The target is a type II toxin-antitoxin system toxin of the RelE/ParE family from Alphaproteobacteria. Its site combines an N-terminal strand with a helical surface, where hydrophobic side chains lie among charged and polar ones.

Target sequence: MKVTLSEEAIRYVQRERAYLAQFGRRTAVAFSDQIKRTIRLISEQPRVGTMVAPVEGIRRFVATPYHFDYVIQSDRVLVVSVMHARQASSALDHDDDDGFD

Starting binder, a 68-residue minibinder: SEDYEKEFLKKLIEKLEKETGKKITVKDIYKALAKMNVELQMAFLFPDLTDEEIEEFAKALAEIINNQ

Predicted starting complex, target first:
């Protein structure tokens, strides 16, 4: 089944890659491989994720530490968001300054 | 690698501005990418493209940008 990332998912993956690249090439390559493998799995098995928003039809697949939230449409799977699980647990101390503090 | 990514974006934006006649931001690129298949989206996110491939990619993006 065809897969497409939303604008929000694209932005997150690019930002996360840029963040991880500061720890070295191996870390960035491992992230790239993980994203590619997860997208292929969802493409081959669209129902692999757990239903987390039944009204909207949103499923979540966990490729630790990332949550892939997606919806199955008539002709494709749309990945609505990609989010690090730590970001959900760290909502208590959110820094929203896009620059440096 | 990070230098390559910045150089890739610069080349891509330059070619997009030539093809569209407009100033192009990264947000414009994300919007256009959201209309492409995942293989093209991944080529942007994890670029390993030759200069010729970048030019072809820019033409595909520019067509989407010009037709919106």
């Amino acid at each position: 089944m065809k897969v497409t990332l939303s604008e929000e998912a694209i932005r997150y993956v690019q930002r996360e890659r840029a963040y991880l690249a500061q720890f070295g090439r191996r870390t960035a390559v491992a992230f790239s491989d993980q994203i590619k493998r997860t997208i292929r799995l969802i493409s081959e098995q669209p129902r692999v994720g757990t239903m987390v928003a039944p009204v909207e039809g949103i499923r979540r697949f966990v490729a630790t530490p990332y949550h892939f939230d997606y919806v199955i449409q008539s002709d494709r799977v749309l990945v609505v968001s990609v989010m690090h699980a730590r970001q959900a647990s760290s909502a208590l101390d959110h820094d929203d300054d896009d620059g440096f503090d | 690698s990070e230098d390559y990514e910045k150089e890739f974006l610069k080349k891509l934006i330059e070619k997009l501005e030539k093809e569209t006649g407009k100033k192009i931001t990264v947000k414009d690129i994300y919007k256009a990418l959201a209309k492409m298949n995942v293989e093209l989206q991944m080529a942007f996110l994890f670029p390993d493209l030759t200069d010729e491939e970048i030019e072809e990619f820019a033409k595909a993006l520019a067509e989407i940008i010009n037709n919106q």

Every structure and binding outcome here comes from computation rather than experiment.

The first candidate is p.Gln41Ile. In binder helix 3, Gln41 hydrogen-bonds to the backbone of target Leu5 and lies against Leu5 and Ile10. The substitution is predicted to weaken binding greatly. Ile41 keeps only target Ile10, and the binder shifts. Isoleucine has no side-chain amide, so a lost backbone anchor is the likely cause.

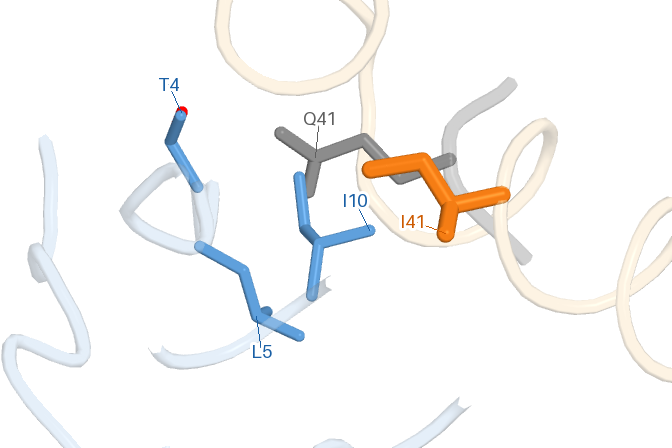
p.Gln41Ile near target Thr4, Leu5 and Ile10, with the old side chain gray, the new one orange and target residues blue. Dashes in these pictures mark polar contacts in a single prediction; the discussion ignores those that don't recur across predictions.

In p.Met36Val, the original residue sits in a binder loop and only grazes target Thr4. Predicted affinity decreases relative to the current lead, still the starting design. Valine grazes Thr4 too, so the contacts leave the loss unexplained.

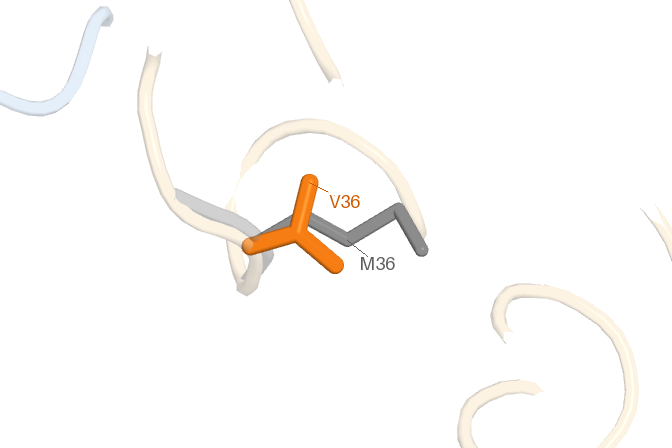
p.Met36Val, with no target residue close enough to draw.

Next is p.Val38Thr. Val38, in binder helix 3, touches target Val3 and Ile39 and shares a backbone-to-backbone hydrogen bond with Val3. The modelled complex appears more stable, and this candidate becomes the current lead. Thr38 stays against Val3 and hydrogen-bonds to its backbone, but leaves Ile39. A valine-sized residue with a hydroxyl may suit this exposed strand edge.

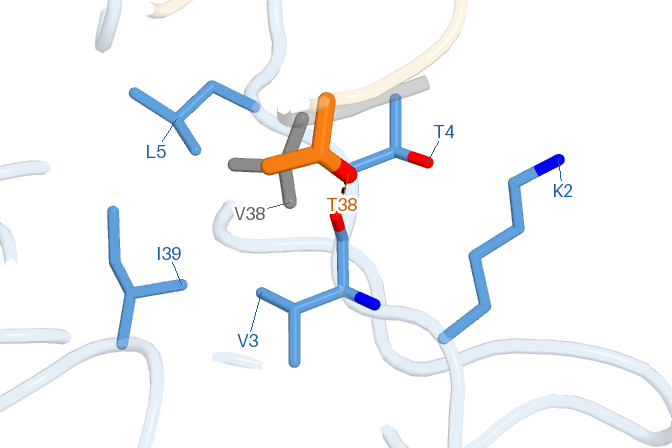
p.Val38Thr among target Lys2, Val3, Thr4, Leu5 and Ile39.

The pair p.Glu5Phe + p.Leu16Ile alters binder helix 1, where Glu5 forms a salt bridge with target Arg17 and Leu16 has no steady target contact. Together they are predicted to improve binding, and both join the current lead. Phe5 rests against target Gln14 and Arg17, binder Glu2 takes over the salt bridge, and Ile16 stays off the interface. Adding ring contact while keeping a charge pair could help, but neither substitution can be credited alone.

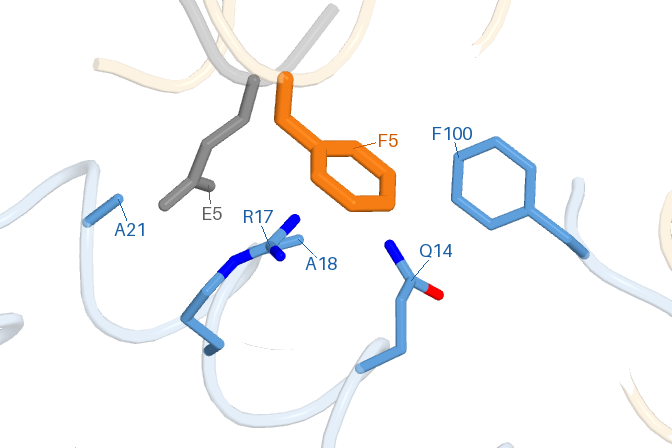
p.Glu5Phe near target Gln14, Arg17, Ala18 and Ala21.

Now consider p.Leu33Ala + p.Phe46Met. Leu33, in binder helix 2, touches target Ile10, while Phe46, in the loop after helix 3, covers target Val13, Arg17, Phe31, Ser32 and Ile35. Predicted binding is much weaker. The binder moves, with Ala33 still at Ile10 and Met46 retaining only Ser32 plus a backbone hydrogen bond to Arg17. Both substitutions remove hydrophobic bulk, so either could contribute.

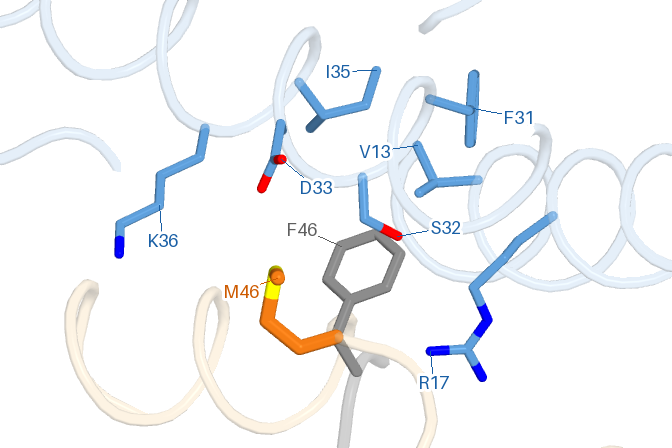
p.Phe46Met near target Val13, Arg17, Phe31, Ser32 and Ile35.

With p.Tyr30Phe, we change a residue in binder helix 2 that contacts target Glu7, Ile10 and Arg11 and hydrogen-bonds to Gln14. This weakens predicted binding. Phe30 keeps Glu7 and Ile10 but loses Arg11 and the hydrogen bond, suggesting that the hydroxyl suits this polar border.

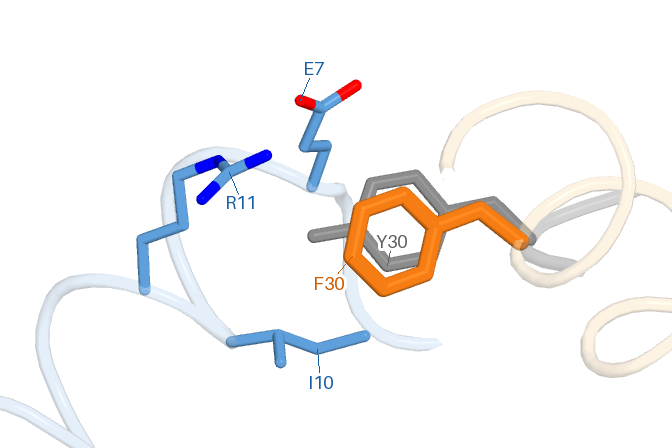
p.Tyr30Phe near target Glu7, Ile10 and Arg11, with the old binder laid onto the new pose.

In p.Glu2Asp + p.Phe46Lys, binder Glu2 starts out paired with target Arg17 and touching Ala18, and Phe46 covers the patch around target Phe31 and Ile35. Computed affinity falls sharply against the current lead. Asp2 makes no steady contact, and Lys46 has only a backbone hydrogen bond to Arg17. Aspartate may be too short, and lysine poorly matched to a hydrophobic patch flanked by positive charges, though their effects are not separated.

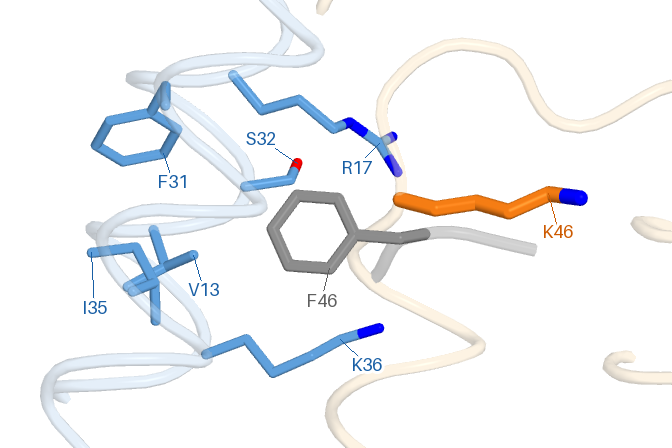
p.Phe46Lys near target Val13, Arg17, Phe31, Ile35 and Lys36.

The candidate p.Leu9Ala + p.Leu45Val changes Leu9 in binder helix 1, which has no steady target contact, and Leu45 in helix 3, which touches target Val13 and Gln14 and hydrogen-bonds through its backbone to Arg17. The modelled complex appears far less stable. The binder repositions, Val45 reaches only target Ile10, and Ala9 remains out of contact. Valine may lack the reach, although losing Leu9 could also loosen the binder's fold.

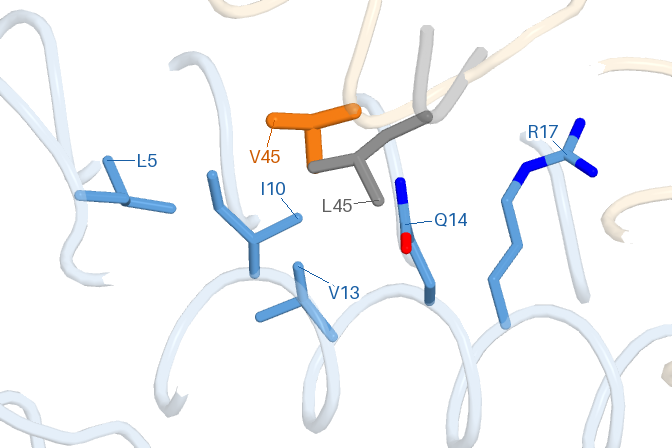
p.Leu45Val near target Leu5, Ile10, Val13, Gln14 and Arg17.

Taken alone, p.Leu33Ala shortens the binder leucine that rests on target Ile10. It appears to impair binding in the model. Ala33 scarcely reaches Ile10, and binder Glu2 and Phe5 lose target Arg17. Leucine's bulk probably helps seat the binder. The milder loss than with p.Leu33Ala + p.Phe46Met suggests that methionine carried its own cost.

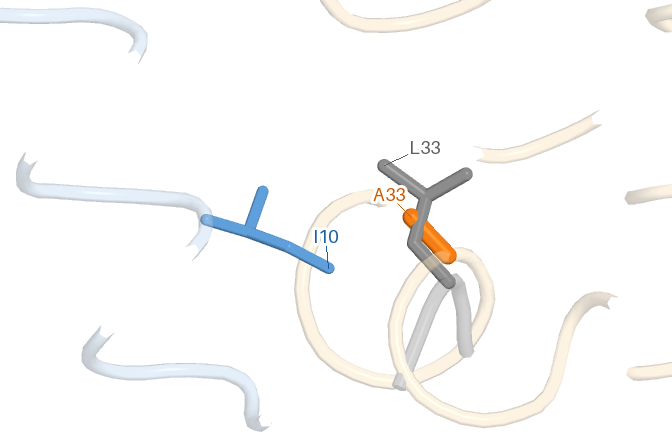
p.Leu33Ala beside target Ile10.

In p.Glu2Asn + p.Phe5Asp, both original binder residues engage target Arg17, with Glu2 also touching Ala18 and Phe5 touching Gln14. Predicted binding is about the same, and the current lead stays. Asn2 touches target Ala21, while Asp5 supplies the salt bridge. Arg17 seems to accept an acidic partner from either position.

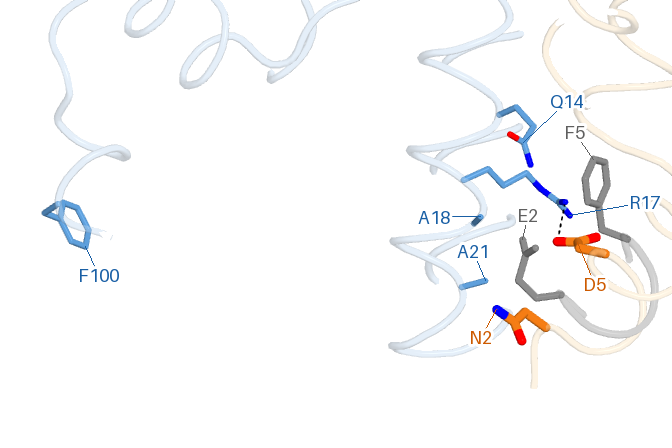
p.Glu2Asn + p.Phe5Asp near target Gln14, Arg17, Ala18 and Ala21.

Next, p.Leu33Val + p.Leu45Glu replaces the binder leucines facing target Ile10 and target Val13 and Gln14, respectively. The pair greatly weakens predicted binding. No reliable binding arrangement emerges, so new contacts cannot be read. Burying a charge near Val13 is a plausible penalty, but the shorter Val33 may share the blame.

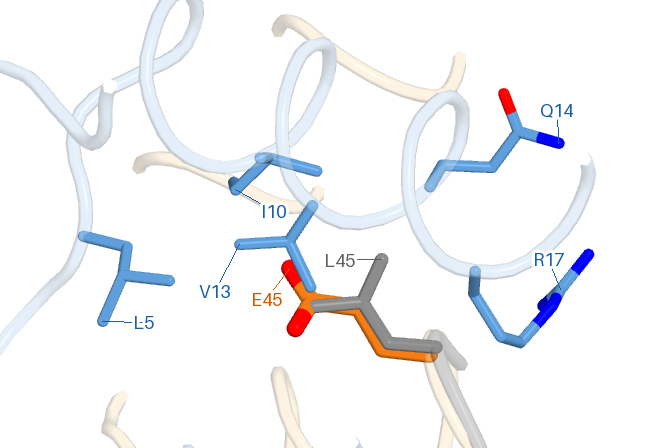
p.Leu45Glu near target Ile10, Val13, Gln14 and Arg17, with the variant laid onto the earlier design's pose.

With p.Gln41Met, we return to the binder glutamine that bonds to the backbone of target Leu5 and touches Ile10. Expected affinity decreases steeply from the current lead. Met41 touches Leu5 without the hydrogen bond, and the binder settles differently. Since isoleucine and flexible methionine both fare poorly, the amide probably matters more than hydrophobic bulk.

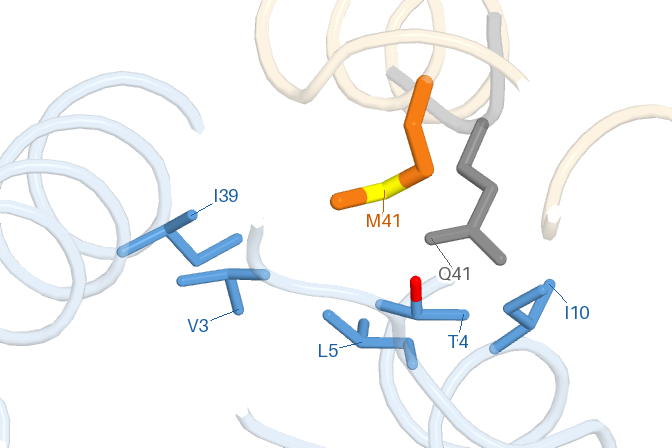
p.Gln41Met near target Val3, Thr4, Leu5, Ile10 and Ile39.

The substitution p.Leu33Asp puts an acid in place of the binder leucine against target Ile10. The computed complex appears far less stable, and the binder cannot be placed with confidence. Like alanine, aspartate gives up hydrophobic surface, but it also brings a charge beside Ile10 and near target Glu7, which may explain the larger loss.

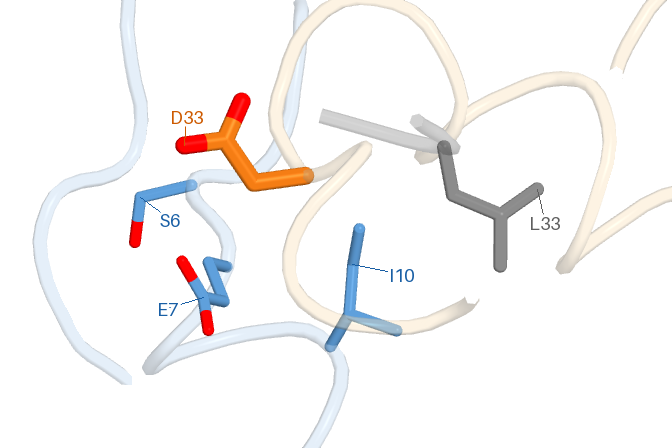
p.Leu33Asp near target Ser6, Glu7 and Ile10, with the variant laid onto the earlier design's pose.

In p.Leu45His, an imidazole replaces the binder leucine lying against target Val13 and Gln14. It appears to impair predicted binding severely. The model yields no trustworthy placement. This single substitution, consistent with the valine and glutamate candidates, suggests that the position needs leucine's shape and nonpolar character.

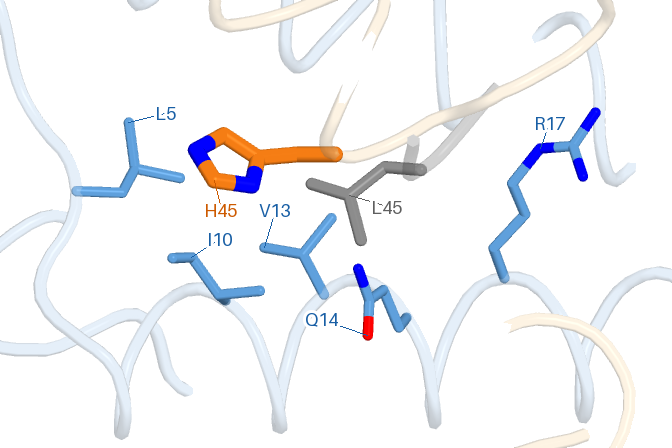
p.Leu45His near target Leu5, Ile10, Val13, Gln14 and Arg17.

The substitution p.Lys27Asp reverses a charge in binder helix 2, where Lys27 only brushes target Glu7. Predicted binding is stronger, and this candidate becomes the current lead. Asp27 forms a salt bridge with target Arg11, and binder Leu45 gains contact with target Ile10. Placing an acid rather than a base near that arginine probably accounts for the gain.

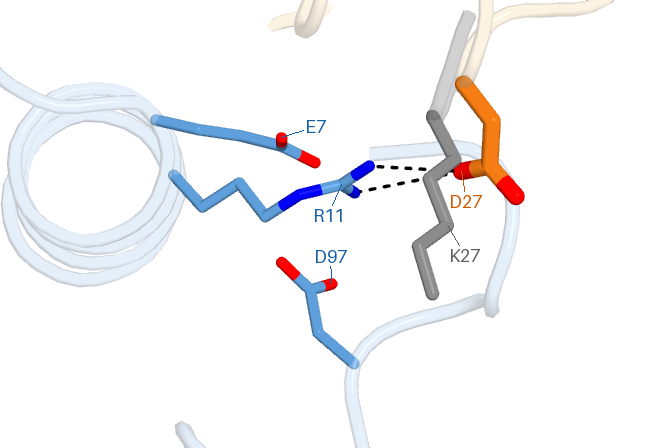
p.Lys27Asp near target Glu7, Arg11 and Asp97.

In p.Phe46Thr, the original binder ring spans target Val13, Arg17, Phe31, Ser32, Ile35 and Lys36. The substitution weakens predicted binding greatly. Thr46 merely skims Arg17 and Lys36, and binder Glu2 and Phe5 lose Arg17. Like methionine and lysine, threonine leaves most of the patch uncovered, suggesting that it calls for a broad hydrophobic ring.

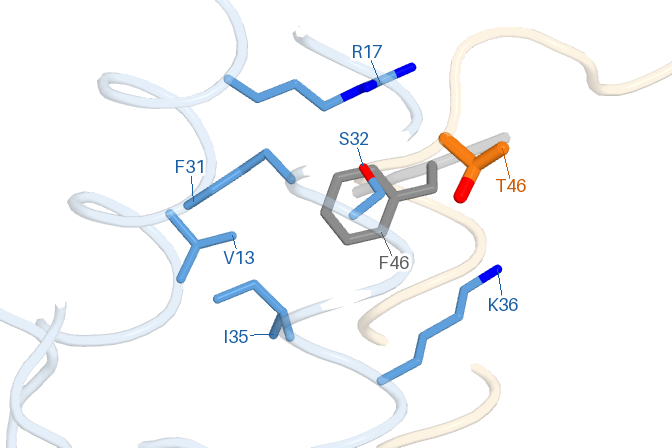
p.Phe46Thr near target Val13, Arg17, Phe31, Ile35 and Lys36.

The best design overall carries p.Glu5Phe + p.Leu16Ile + p.Lys27Asp + p.Val38Thr. It has a confidently modelled interface and is predicted to bind far better than the starting binder.

Final binder: SEDYFKEFLKKLIEKIEKETGKKITVDDIYKALAKMNTELQMAFLFPDLTDEEIEEFAKALAEIINNQ

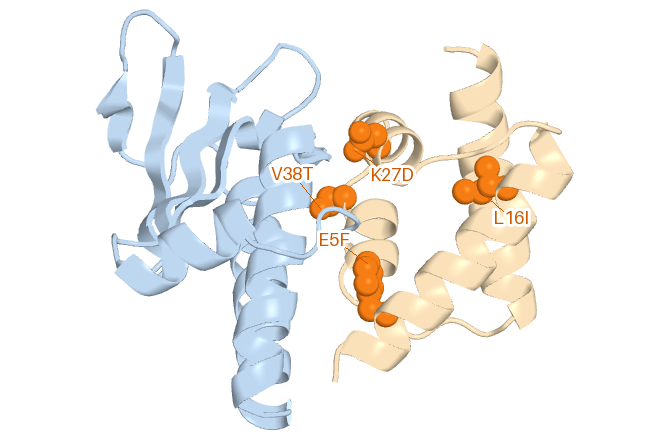
The whole final complex, with the target pale blue, the binder pale orange and side chains that differ from the start as orange spheres.

For this target, the predictions favor a hydrophobic center with well-placed polar groups around it. In the binder, that means Leu33 against target Ile10, Leu45 against Ile10, Val13 and Gln14, and Phe46 across the patch around Phe31 and Ile35. Binder Met42 also lies against target Leu5, Ile35 and Ile39, though it is never varied. Along the target strand, the predictions favor binder Gln41 for its hydrogen bond to the Leu5 backbone, and threonine over valine at binder position 38.

At the rim, they favor binder Asp27 opposite target Arg11, and accept an acid at binder position 2 or 5 opposite target Arg17. Tyrosine is preferred to phenylalanine at binder position 30, although its hydrogen bond to target Gln14 is not seen in the final model. The changes to avoid are smaller, polar or charged side chains at binder positions 33, 45 and 46, a hydrophobic replacement for Gln41, and, for reasons the contacts do not reveal, valine in place of binder Met36.